# Fitting a minibinder to a charged, aromatic surface

This site on a bacterial metallophosphoesterase mixes acidic side chains, lysines and aromatic rings across helices and loops. Covering it means displacing water from polar groups and offering them suitable partners in return. The candidate is a 64-residue helical minibinder. Every structure and outcome here is a computed prediction, and none has been measured at the bench.

Target sequence: MNILAIADRKPSKSISRLITENNVDIICTLGDLEYFDIHELEDVKDIPKIGVYGNHCSGNYFEQLGIKNMHLQTFEYKGVIFGGFEGSLKYKESKYAKMYTQEEAVALMKDFPTVDVFLAHSPPFGINDEAGSTSHQGLIALKDYVENKKPKYFLHGHTYPTFENLVTKHEDTNIVYVFGDKIITI

Starting binder: GYDLRDPEDRRALERLIEELEANPTSLTAVSVVELREGFEDFSGSMPEEDYRVNRILAWVLENR

In each round, a script makes one or more replacements in the incumbent, the best binder so far.

## Around target Glu34 and His56

Round 1 changes Arg52 to Leu in helix 3, and predicted affinity is far lower. The arginine forms a salt bridge with target Glu34 and a hydrogen bond to the backbone of target His56. Leucine can do neither, which probably explains why the model cannot place the variant reliably.

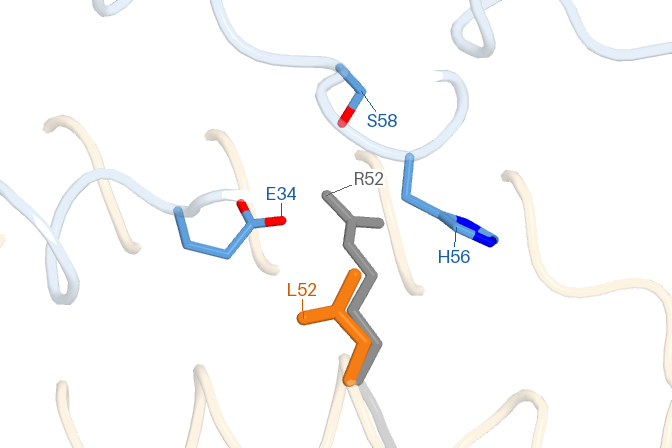
Arg52 to Leu, with the old side chain gray, the new one orange, and target Glu34, His56 and Ser58 blue. Dashes in these pictures mark polar contacts in a single prediction; a bond that most other predictions lack is treated as absent in the text.

Round 2 changes binder Glu34 to Ser in helix 2, and the modelled interface improves. The glutamate hydrogen-bonds to the backbone of target Tyr35 but sits near the target's own Glu34. Small, neutral serine makes little contact, so relief of charge repulsion is the likely benefit. Binder Arg52 also gains a hydrogen bond to target Ser58, and binder Ile56 meets target Phe36. Ser34 is carried forward.

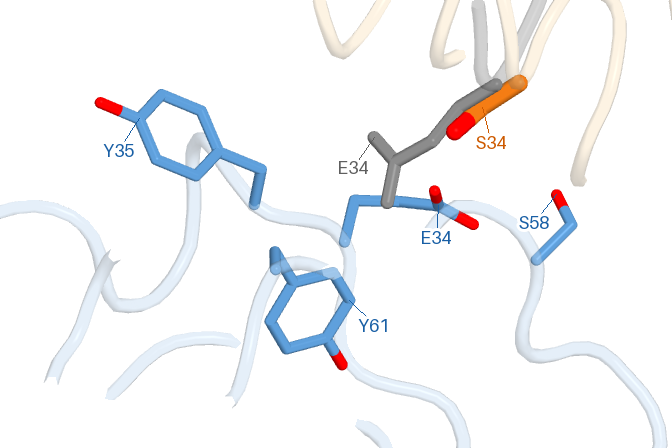
Binder Glu34 to Ser, beside target Glu34, Tyr35, Ser58 and Tyr61.

Round 3 pairs Glu48 to Val with Glu49 to Leu in helix 3. The variant underperforms in silico. Position 48 hardly engages the target in either form, whereas Glu49 gives up a salt bridge with target Lys92. That loss is the plausible cause, though neither replacement is tested alone.

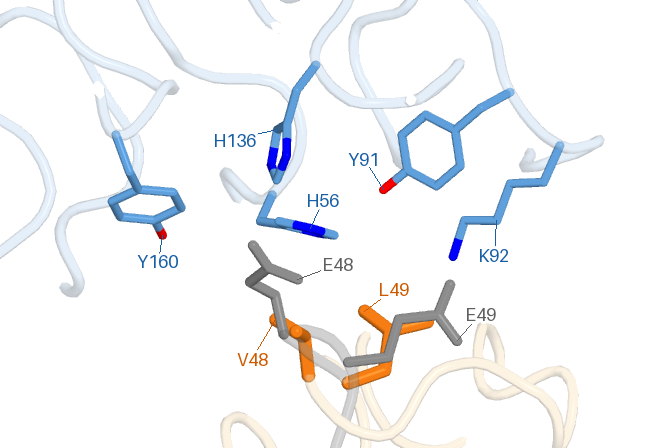
Glu48 to Val and Glu49 to Leu, with target His56, Lys92, His136 and Tyr160.

## The contact faces of helices 2 and 3

Round 4 combines Glu37 to Leu in helix 2 with Ile56 to Asp in helix 3, leaving a design much less likely to bind, by the model. No dependable pose emerges. Leucine cannot keep Glu37's hydrogen bond to target Ser58, and aspartate puts a negative charge where Ile56 rests against target Glu34 and Phe36. Either could be responsible.

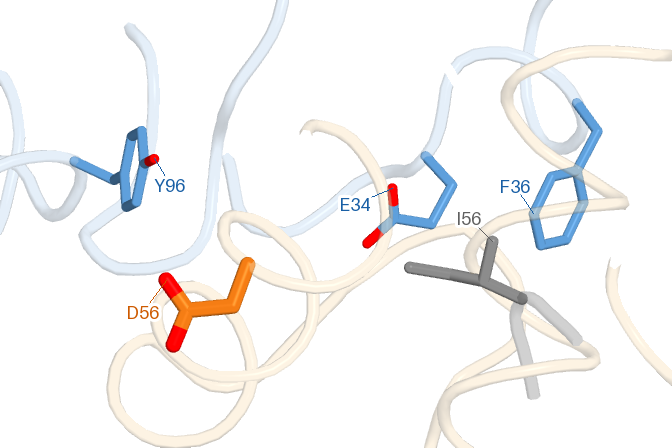
Ile56 to Asp, with the variant laid onto the earlier pose beside target Glu34, Phe36 and Tyr96.

Round 5 takes Glu40 to Pro, and the modelled interface deteriorates sharply. Glu40 hydrogen-bonds to target Tyr96, while the variant has no trustworthy placement. Proline lacks both the carboxylate and a backbone amide hydrogen, so it may distort helix 2 as well as remove a contact.

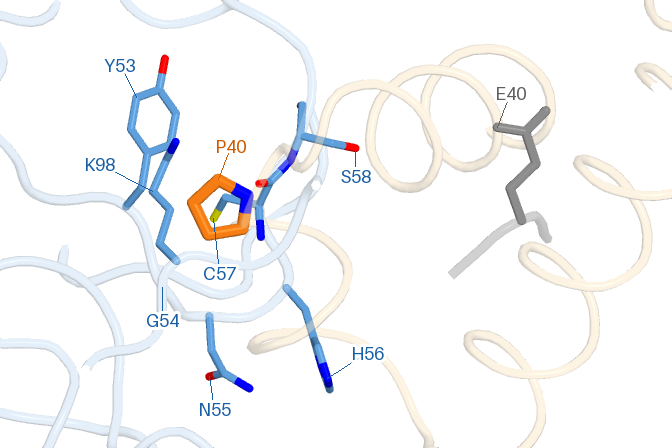
Glu40 to Pro, with the variant superposed on the earlier pose and target His56, Cys57, Ser58 and Lys98 drawn.

Round 6 brings Glu48 to Lys and Arg52 to Lys. Predicted affinity is lower. Lys48 finds no lasting partner. Lys52 still lies against target His56 but loses arginine's salt bridge to target Glu34 and hydrogen bonds to target His56 and Ser58. This suggests that the branched guanidinium group offers more than charge, although the paired replacement prevents firm attribution.

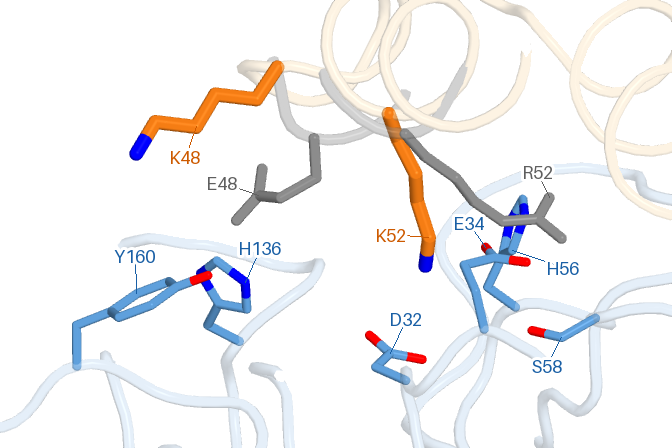
Glu48 to Lys and Arg52 to Lys, with target Glu34, His56, Ser58, His136 and Tyr160.

In round 7, Glu37 to Leu accompanies Glu40 to Leu, and the design underperforms badly in silico. Its position on the target becomes uncertain. Leucine generally suits a helix, so the likelier trouble is losing the hydrogen bonds to target Ser58 and Tyr96 together.

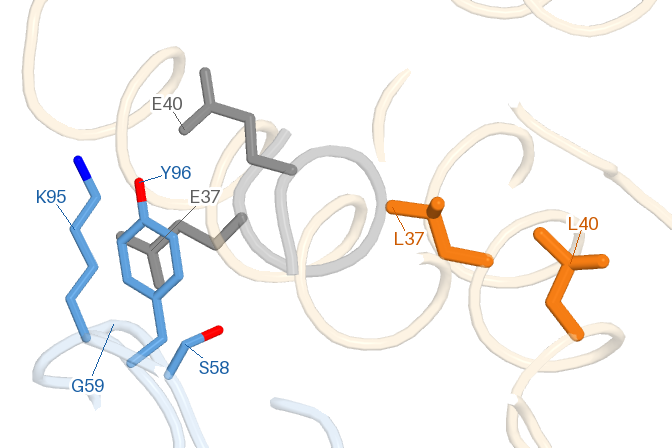
Glu37 to Leu and Glu40 to Leu, overlaid on the earlier pose near target Ser58, Lys95 and Tyr96.

## Helix 2 and the loop that follows it

Round 8 changes Met46 to Tyr in the loop, and the design is more likely to bind, by the model. Methionine lies against target Tyr91 and Ser135. Tyrosine instead contacts target Tyr91 and Lys92 and hydrogen-bonds to the backbone of that Tyr91. A broad ring with a polar tip appears to suit this target loop. Tyr46 joins Ser34 in the incumbent.

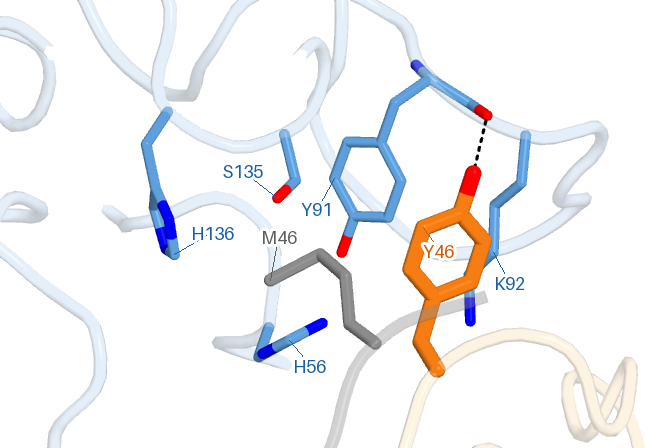
Met46 to Tyr, near target Tyr91, Lys92 and Ser135.

Round 9 takes Ser31 to Tyr in helix 2, giving much lower predicted affinity. Serine only grazes target Tyr35 and Phe36. Tyrosine bonds to the backbone of target Tyr35 and presses on target Phe36 and Ser58, but the binder shifts: its Val30 leaves target Tyr35, and its Tyr46 leaves target Lys92. The ring seems to gain local contacts at the expense of the overall fit.

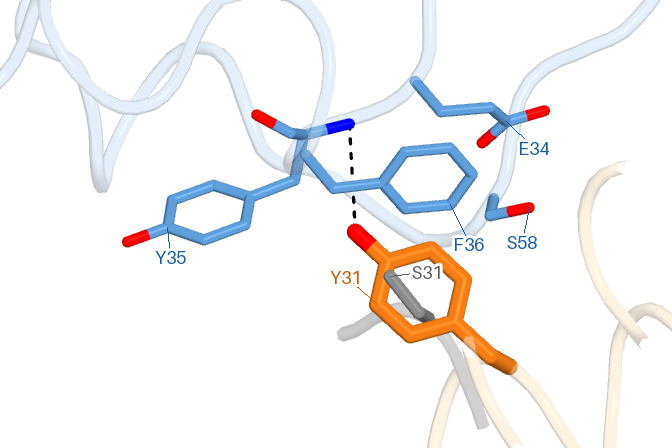
Ser31 to Tyr, with target Glu34, Tyr35, Phe36 and Ser58.

Round 10 couples Ser34 to Glu with Tyr46 to Asp, and the modelled interface deteriorates. Ser34, which in this incumbent bonds to the backbone of target Ser58, gives way to a like charge beside target Glu34. Asp46 hydrogen-bonds to target His56 and Tyr91 but lacks the ring's packing against target Lys92. Renewed repulsion fits round 2, though both replacements may contribute.

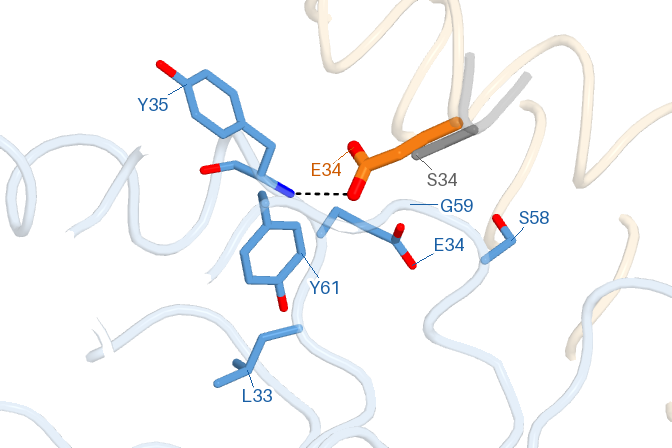
Ser34 to Glu, near target Glu34, Tyr35 and Ser58.

Round 11 makes two helix 2 replacements, Val30 to Met and Glu37 to Val. The result is less likely to bind, by the model. Methionine extends the contact with target Tyr35 to target Tyr61 and Gln64. Val37 stays against target Tyr96 but cannot hydrogen-bond to target Ser58. That loss, or valine's modest helix preference, may outweigh the added packing; methionine's own effect is unresolved.

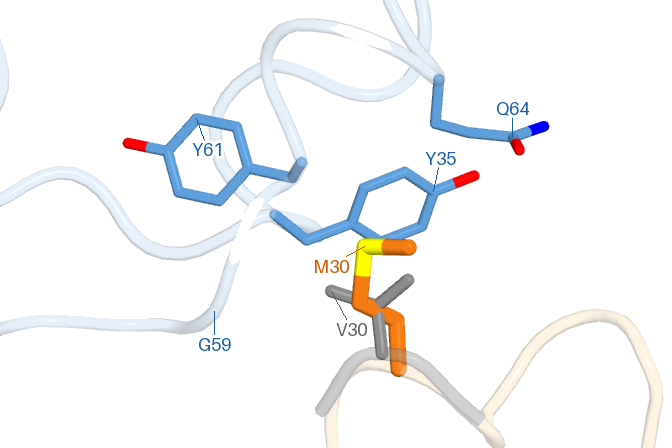
Val30 to Met, facing target Tyr35, Gly59, Tyr61 and Gln64.

Round 12 reverses a charge with Glu40 to Lys, and predicted affinity drops. In the incumbent, Glu40 forms a salt bridge with target Lys95 and a hydrogen bond with target Tyr96. Lysine merely leans on the ring, and its positive charge is presumably unwelcome beside this lysine-rich loop.

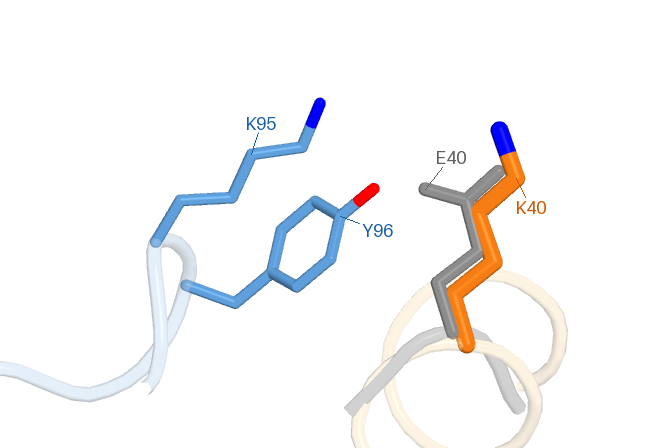
Glu40 to Lys, beside target Lys95 and Tyr96.

Round 13 joins Val30 to Ile with Asp50 to Asn, and the variant outperforms the incumbent in silico. Valine packs only against target Tyr35, while the larger isoleucine also reaches target Gly59, Tyr61 and Gln64. Position 50, in helix 3, has no persistent target contact before or after. Broader packing is the visible explanation, but removing a charge could also matter. Both replacements are kept.

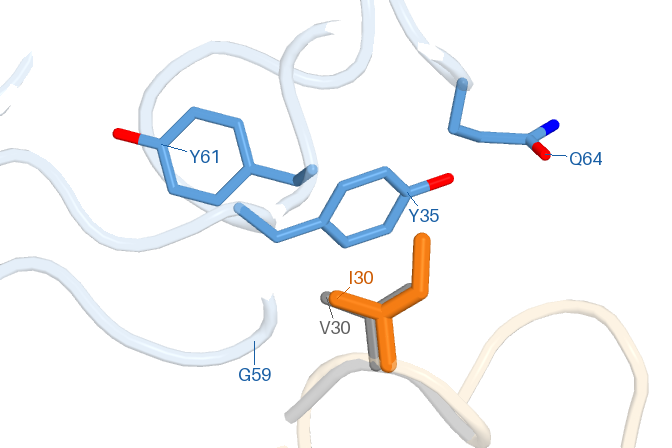
Val30 to Ile, facing target Tyr35, Gly59, Tyr61 and Gln64.

## Around target Lys92

Round 14 combines Leu27 to Val with Glu49 to Asp, and predicted affinity is essentially unchanged. Loop position 27 only brushes the target either way, and the shorter acid preserves the salt bridge to target Lys92. Binder Asp41 trades its own bridge for backbone hydrogen bonds, while some contacts with target Ser58 lapse. Gains and losses may cancel, and the incumbent stays.

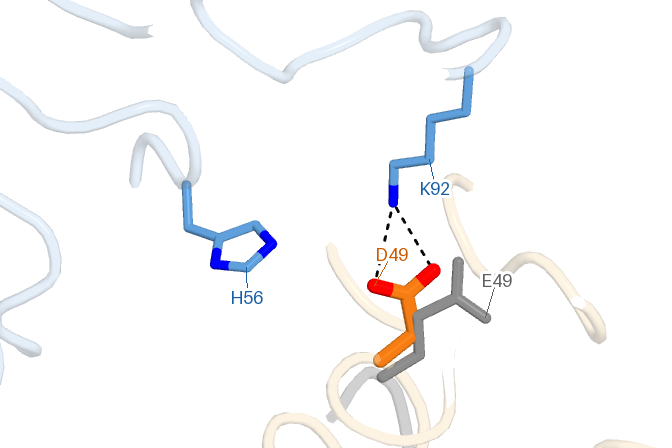
Glu49 to Asp, with target His56 and Lys92.

Round 15 changes Ser43 to Asp in the loop, and the two designs perform about equally in silico. Serine has no stable contact, and aspartate only skims target Lys92 without forming a salt bridge. The position seems too peripheral for this charge to matter, and Ser43 is retained.

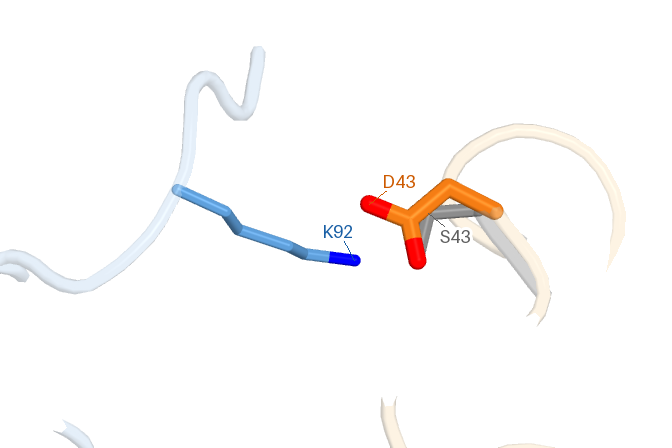
Ser43 to Asp, near target Lys92.

Round 16 returns Tyr46 to Met, and the modelled interface deteriorates. Methionine recovers contact with target Ser135 but forfeits the backbone hydrogen bond to target Tyr91 and the packing against target Lys92. This supports the reading of round 8 in a different background.

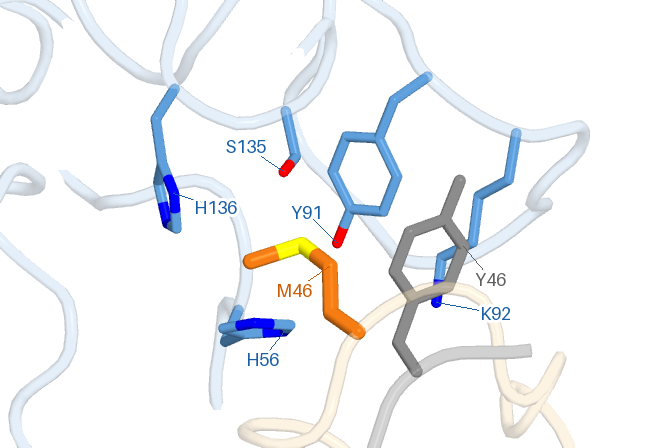
Tyr46 to Met, near target Tyr91, Lys92 and Ser135.

Round 17 introduces Ser31 to Leu and Asp41 to Leu in helix 2. The design is far less likely to bind, by the model. Leu31 gains packing against target Phe36. Leu41 touches target Lys92 but loses aspartate's salt bridge to it and the hydrogen bond to target Ser94. Binder Glu40 and Tyr46 lose their hydrogen bonds too. A disrupted polar network is plausible, but so is excess bulk at position 31.

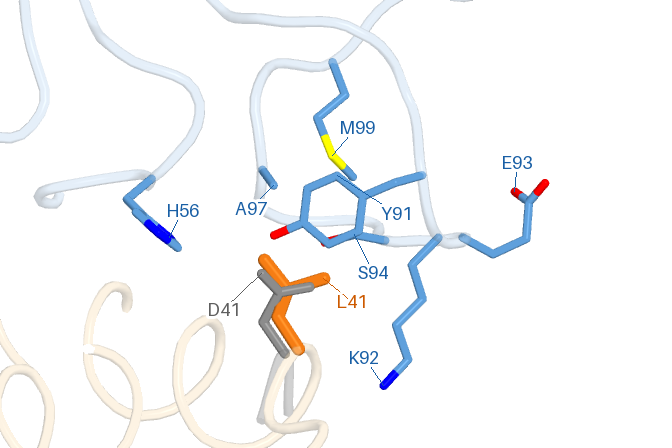
Asp41 to Leu, with the old binder laid onto the new pose near target Tyr91, Lys92 and Ser94.

## The interface as a whole

The best design is the incumbent from round 13, carrying Val30 to Ile, Glu34 to Ser, Met46 to Tyr and Asp50 to Asn. Its predicted affinity is far higher than the starting binder's, and its interface is modelled with confidence.

Final binder: GYDLRDPEDRRALERLIEELEANPTSLTAISVVSLREGFEDFSGSYPEENYRVNRILAWVLENR

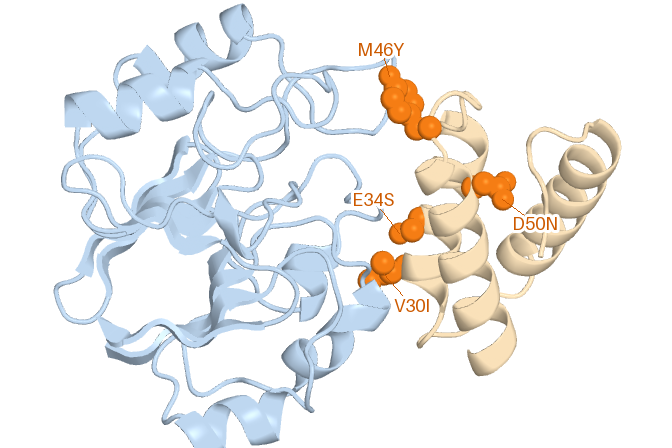
The final complex, with the target pale blue, the binder pale orange, and side chains that differ from the start as orange spheres.

The predictions favor matched polar contacts flanked by hydrophobic packing. Binder position 52 calls for arginine, which links target Glu34, His56 and Ser58, and binder position 34 for a small neutral residue such as serine. Acids at binder positions 37, 40, 41 and 49 suit the surface formed by target Ser58, Lys92, Ser94 and Tyr96, although the evidence for 37, 41 and 49 comes from paired replacements.

For packing, the models prefer tyrosine at binder position 46, against target Tyr91 and Lys92, and probably isoleucine at 30, against target Tyr35 and Tyr61. Binder Arg55, Ile56 and Trp59 cover target Phe36, with Arg55 also pairing with target Asp37, though none is varied alone. The predictions argue against an acid next to target Glu34, bulk at binder position 31, proline or lysine at binder position 40, and exchanging the binder's charged contacts for plain hydrocarbon.